# A minibinder against an Rv0910 family toxin

The target was an Rv0910 family toxin from a type II toxin-antitoxin system of Actinomycetes, possibly a single domain of it. All structures and binding effects here were computed, and none were measured.

Target sequence: MGHTSATKELPVSPDKAWEVLSDTSTWENWLTIHGGWLSEPPAQLAPGTKLVQKVVMLGMANKIEWTVESIEEGKQATISGVGMAGVTCQFVFALEAAGSGSLVSIDADFSGSLVVGALGKAVEKDANKNLVTSLDKLATFAAA

Starting design: SKKEKKLEKLKKKAMKKVKAFRAKNKGDDEKIARFLFSEFKKLKEFADDPDELLLRMIKAFHQ

Predicted structure:
């Protein structure tokens, strides 16, 4: 079982940050683990929405079947996924106002035989590097 | 089957390499994990069930 999180202040309003975060067509531009959509994602996310994504971590592509668990519009979204070799994961995207900008955080949890012991530590570390880099890219992309 | 016996031999050979690599790279969990996955990638096209193969390799890795 593993957990990692990253937080970044964005130079855009919470509304703009949410617009980008909730638009899956933008994910290829900032989310470093994104390897492509394996099913056409809908224009808008809602609880119960299914997404099938190719995710790359530690040099290995993995098909993740995501379910949107909850959405608090403009504030928070939770998605949970099932991947290869019995891996399960949950991502919580949270957003707050920060002055004239916004504060975005992503919390990720992983479970399964792949994410125990030394392999789990490797997954957790790689996930953290990806989240940090992804939020850096998000800040640039959203401000463009 | 012939295909399954071949795959089992390849898996055993791969896991022997992974063990040696792990011993040589103690403490570098990310590097070791990447090596394990690179060995899986070489074998997965020979497996009828790549998910099952990966689970078996992970199990062997933890032993």

The 63-residue binder met the target with helices 2 and 3. On helix 2, F37 and F40 lay against a hydrophobic patch made of target L58, M60, M84 and L114, while E30 and R34 formed salt bridges with target K129 and D126. Helix 3 ran from target M84 and A85 to V116 and L119. Each trial edited the incumbent, the best design so far, and was compared with it.

## The contacts around target L119

The first trial combined I58->L and H62->K on helix 3, and the modelled variant was seemingly a weaker binder. The new leucine still touched target L114 and L119. The lysine kept histidine's contact with target V116 but lost L119 and a hydrogen bond to the S113 backbone. Those losses may have mattered, though neither edit was tested alone.

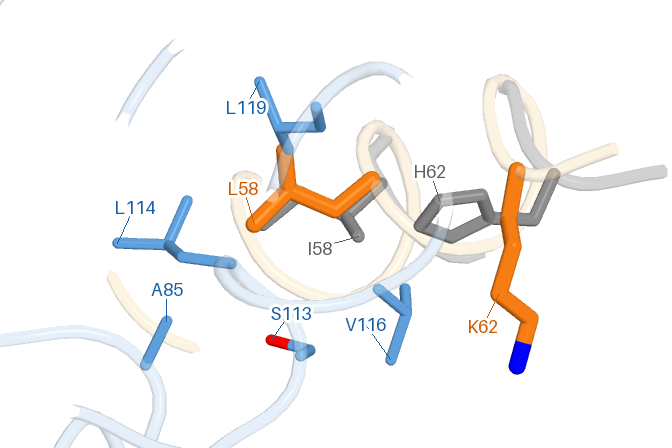
I58->L and H62->K near target S113, L114, V116 and L119, with old side chains gray, new ones orange and target residues blue. Dashes in these pictures mark polar contacts in a single prediction; the text follows the consensus of the predictions, so the two can differ.

Together, A33->N and F61->L sharply weakened predicted affinity, and the binder could not be placed reliably. A33 had only grazed target L58, L119 and A122, while F61 had rested on L119. A larger, polar side chain in those greasy surroundings could have been responsible, as could the loss of the ring.

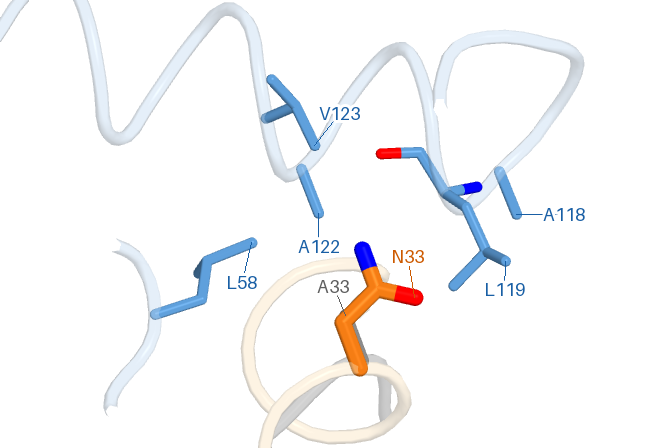
A33->N laid onto the earlier design's pose, near target L58, L119 and A122.

The predicted effect of F37->L with H62->N was detrimental, and the pose became uncertain. F37 had spanned target L58, M60 and L114, and H62 had reached S113, V116 and L119. Both replacements were smaller and may have covered less of the target.

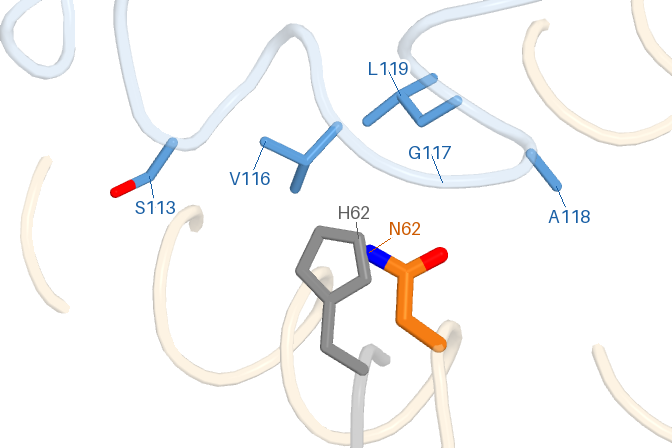
H62->N near target S113, V116 and L119.

## Helix 2 and the patch around target L58

F37->L alone underperformed the incumbent by a wide margin in the predictions, with no dependable pose. Leucine kept the hydrophobicity but apparently could not replace the flat ring across target L58, M60 and L114. Why it fared worse alone than with H62->N was unclear.

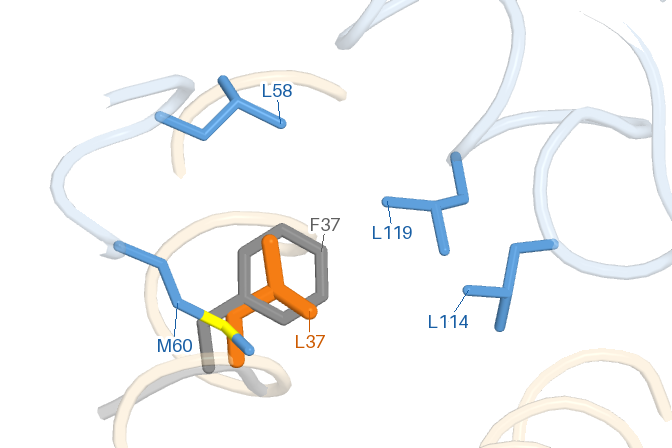
F37->L near target L58, M60 and L114.

For modelled binding, F37->A was very harmful. No pose was convincing, and a methyl group presumably left most of the ring's space empty.

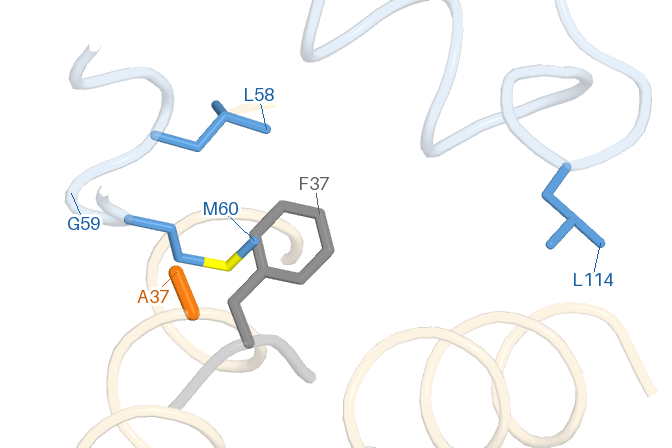
F37->A near target L58, M60 and L114.

With R34->A, predicted binding got much worse and the binder's placement was unresolved. Arginine had leaned on target L58 and paired its charge with D126. Alanine offered neither the reach nor the charge, and the trial could not separate the two.

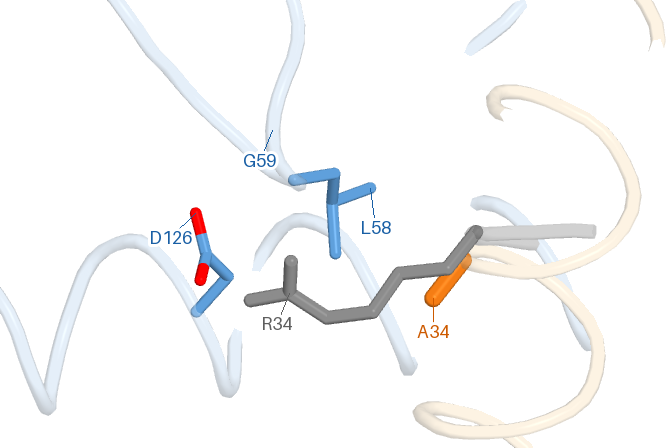
R34->A near target L58 and D126.

The variant carrying F37->W and L55->F was seemingly a far weaker binder, without a trustworthy pose. Both edits added bulk, one at the central patch and one where helix 3 met target A85. Either might have crowded the interface.

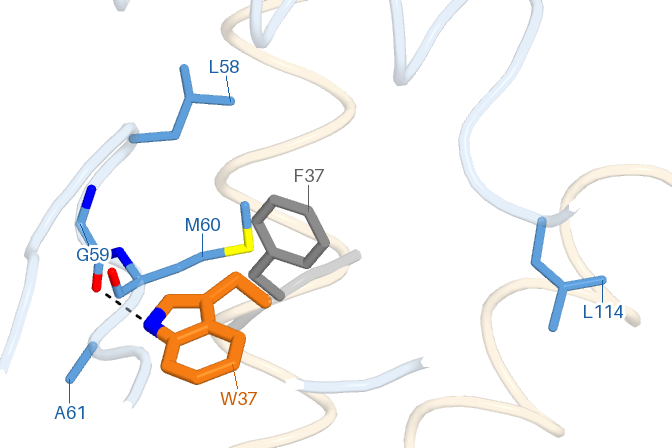
F37->W near target L58, M60 and L114.

R34->K with F61->H greatly reduced predicted affinity and left the docking in doubt. Lysine kept the charge near target D126 but lacked arginine's broad hydrogen-bonding tip. Histidine put a more polar ring where F61 had met target L119. Their separate costs were unknown.

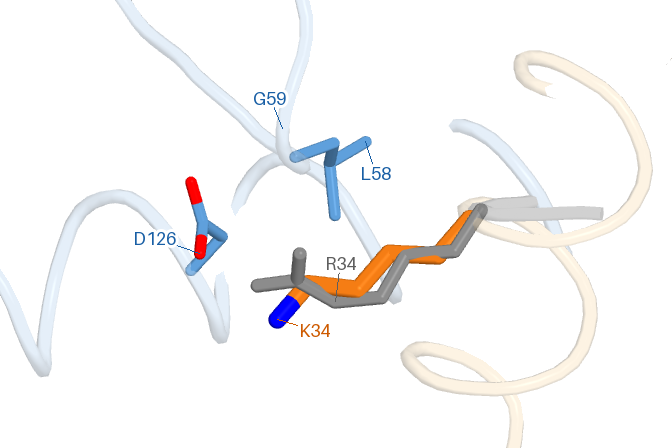
R34->K near target L58 and D126.

The expected effect of F37->V was strongly detrimental, and no clear binding mode emerged. Short, branched valine probably could not stretch from target L58 to L114, and it also suits helices poorly.

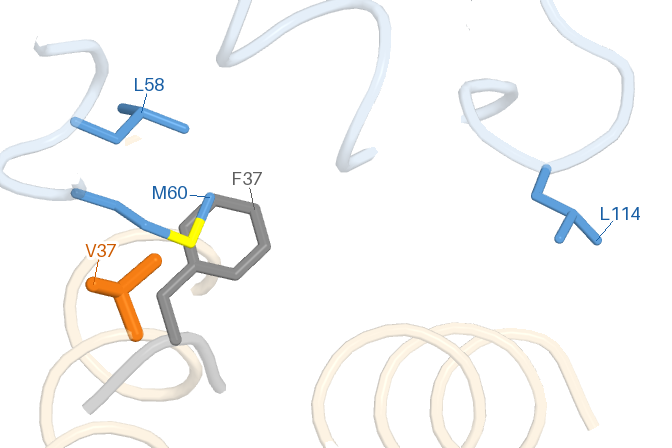
F37->V near target L58, M60 and L114.

F37->Y fell far below the incumbent in predicted binding, with no reliable placement. The edit added only a hydroxyl, suggesting that the hydrophobic site had no room or hydrogen-bond partner for one.

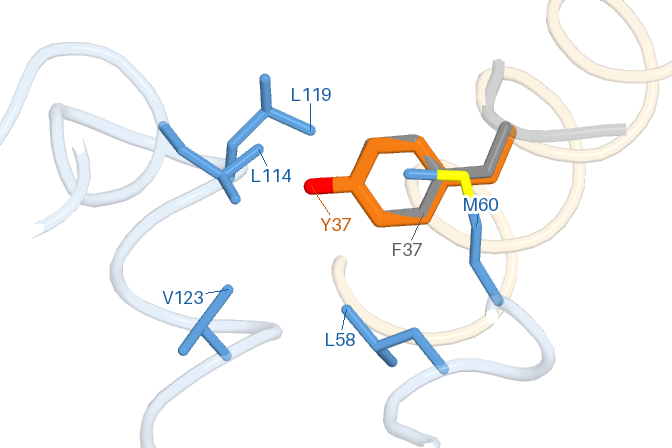
F37->Y near target L58, M60, L114 and V123.

For computed binding, E30->M with F61->L was very harmful, and the pose was undetermined. E30 had touched target L58 and sat near the like-charged D126. Methionine removed that possible repulsion, but also the salt bridge to target K129. F61->L had now appeared in two poor variants, which cast suspicion on it without isolating it.

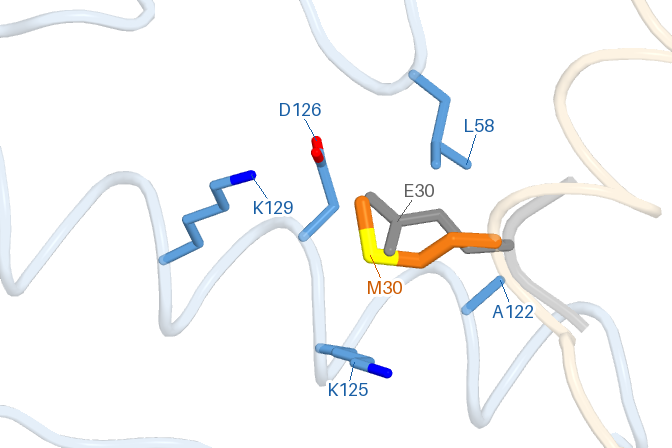
E30->M near target L58, D126 and K129.

## From target L119 across to M84

With L36->F on helix 2, predicted binding got better, and the variant became the incumbent. Like leucine, phenylalanine lay against target L119. Nearby, binder F61 gained a contact with target A118, while H62 lost its contact with L119. The broader ring may have filled the space beside the target helix more snugly.

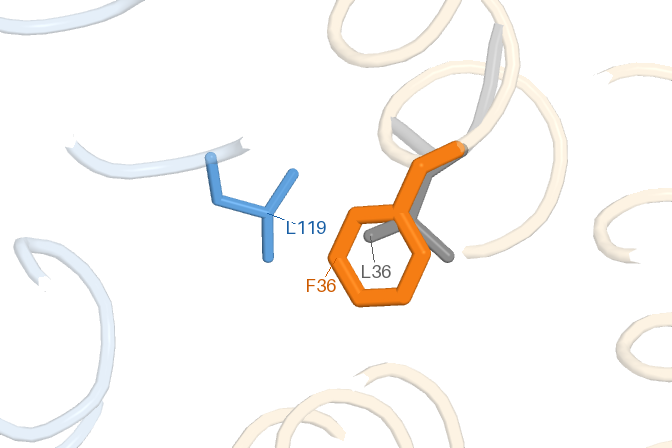
L36->F beside target L119.

The variant with F37->I and D51->I was seemingly a much weaker binder and could not be docked with confidence. It exchanged the central ring for a branched chain and put a hydrophobe where helix 3's aspartate had touched target M84. Earlier results made position 37 the likelier cause, though D51->I was never tried alone.

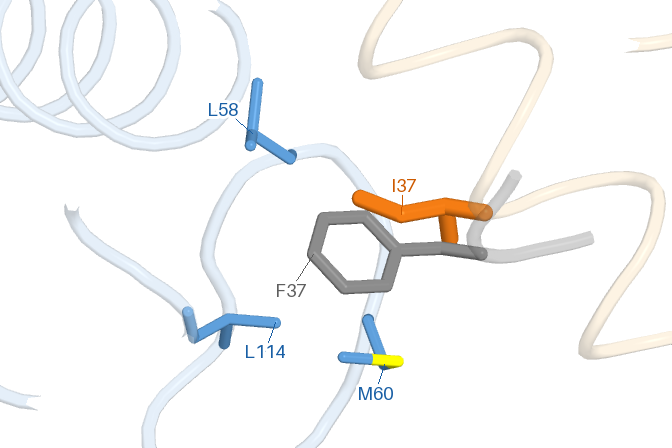
F37->I near target L58, M60 and L114.

D29->N with L54->M improved predicted affinity, and both edits joined F36 in the new incumbent. N29 still touched target A118 and A122, and M54 still touched M84 and A85. Binder K41 gained a contact with target M60, while H62 lost its hydrogen bond to S113. A neutral amide may have suited the alanines better, or flexible methionine may have fitted more closely, but neither edit could be credited alone.

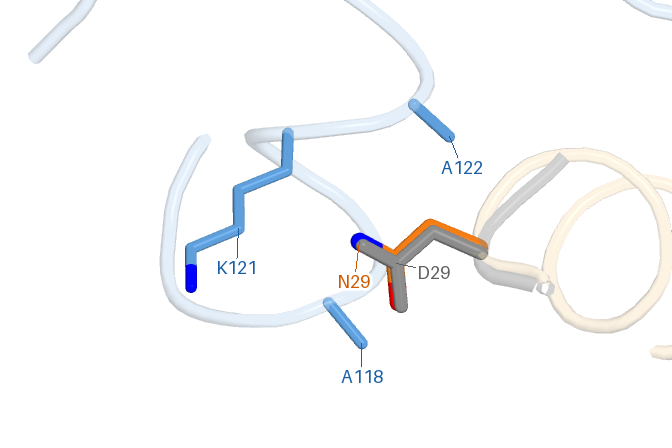
D29->N near target A118, K121 and A122.

The computed effect of I58->A with F61->Y was severely detrimental. Binder I58 had rested on target S113 and L114, whereas alanine only brushed L114. Tyrosine kept the ring's contacts with target A118 and L119. Binder M54 reached L114 and H62 regained L119, evidently without compensating. A gap at position 58 was a plausible cause, although the hydroxyl could also have hurt.

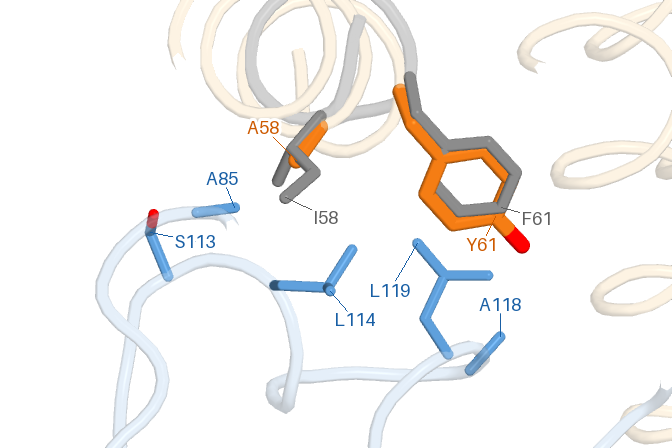
I58->A and F61->Y near target S113, L114, A118 and L119.

## The middle of helix 2

F36->M trailed the incumbent badly in the predictions. Methionine still touched target L119, but binder N29 lost A122 and K41 lost M60. Binder R34 recovered the salt bridge to D126, which the incumbent lacked, and M54 and I58 reached L114 and L119 respectively. The contacts did not explain so large a drop, though phenylalanine's lead over both leucine and methionine suggested a preference for a rigid ring.

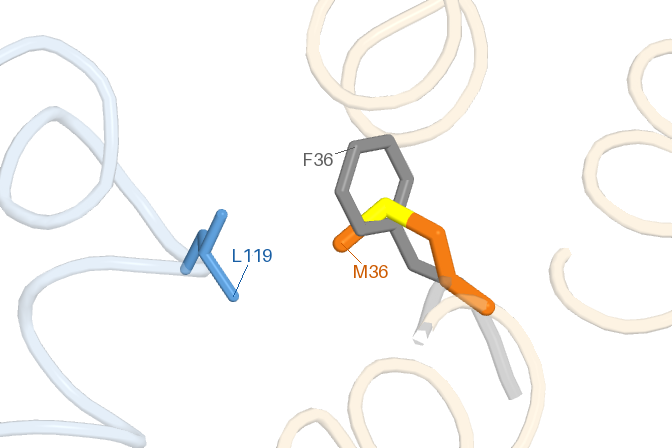
F36->M beside target L119.

For predicted binding, R34->D was harmful. The short aspartate scarcely reached target L58, which arginine had touched. Binder E30 also left L58 and moved away from D126 to form a salt bridge with K125, while N29 traded A122 for K121. Since the incumbent had no salt bridge at R34, reduced cover of L58 was a plausible cost. The drop was milder than for R34->A, but the two were made in different designs.

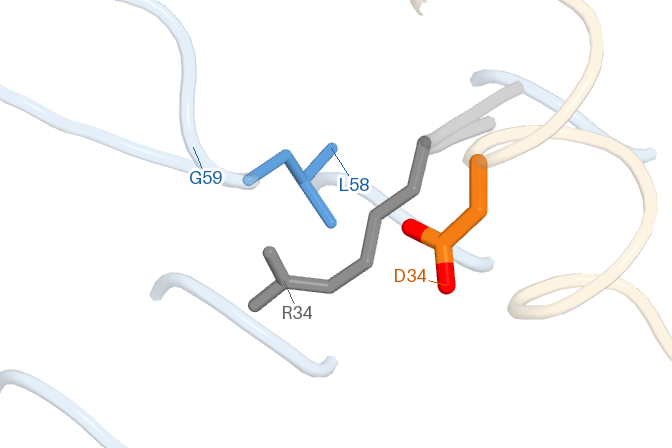
R34->D near target L58 and G59.

With F37->M, modelled binding got much worse. Methionine kept target M60 and L114 but missed L58. Binder E30 lost L58 too, while A33 gained it and R34 paired with D126. These gains apparently could not replace a ring spanning the whole patch.

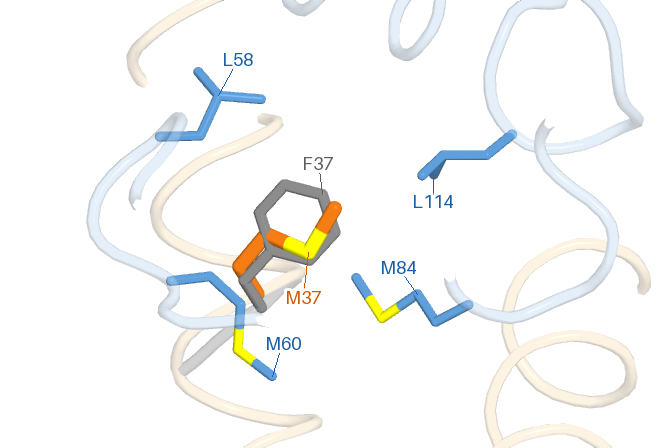
F37->M near target L58, M60 and L114.

## The interface as a whole

The best design carried D29->N, L36->F and L54->M. It was predicted to bind far better than the starting design, with a confidently modelled interface.

Final design: SKKEKKLEKLKKKAMKKVKAFRAKNKGDNEKIARFFFSEFKKLKEFADDPDELMLRMIKAFHQ

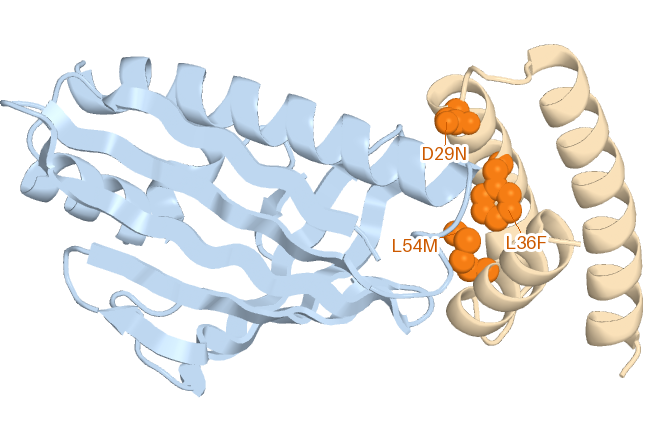
The whole final complex, with the target pale blue, the binder pale orange and side chains that differ from the start as orange spheres.

The predictions favored a largely hydrophobic face built around phenylalanines. Binder F37, across target L58, M60 and L114, had the strongest support, since smaller, flexible and hydroxyl-bearing replacements all did far worse. Position 36 preferred phenylalanine against target L119. F61 beside A118 and L119, I58 beside L114 and H62 beside V116 were best kept, although they were only changed in paired edits. F40 covered target M60 and M84 but was never varied.

At the edges, the predictions favored arginine at 34, reaching target L58, and the pairing of N29 near A118 and A122 with M54 near M84 and A85. They argued against shrinking the central hydrophobic side chains, adding polarity among them, or valuing a salt bridge to target D126 above the fit of the rings.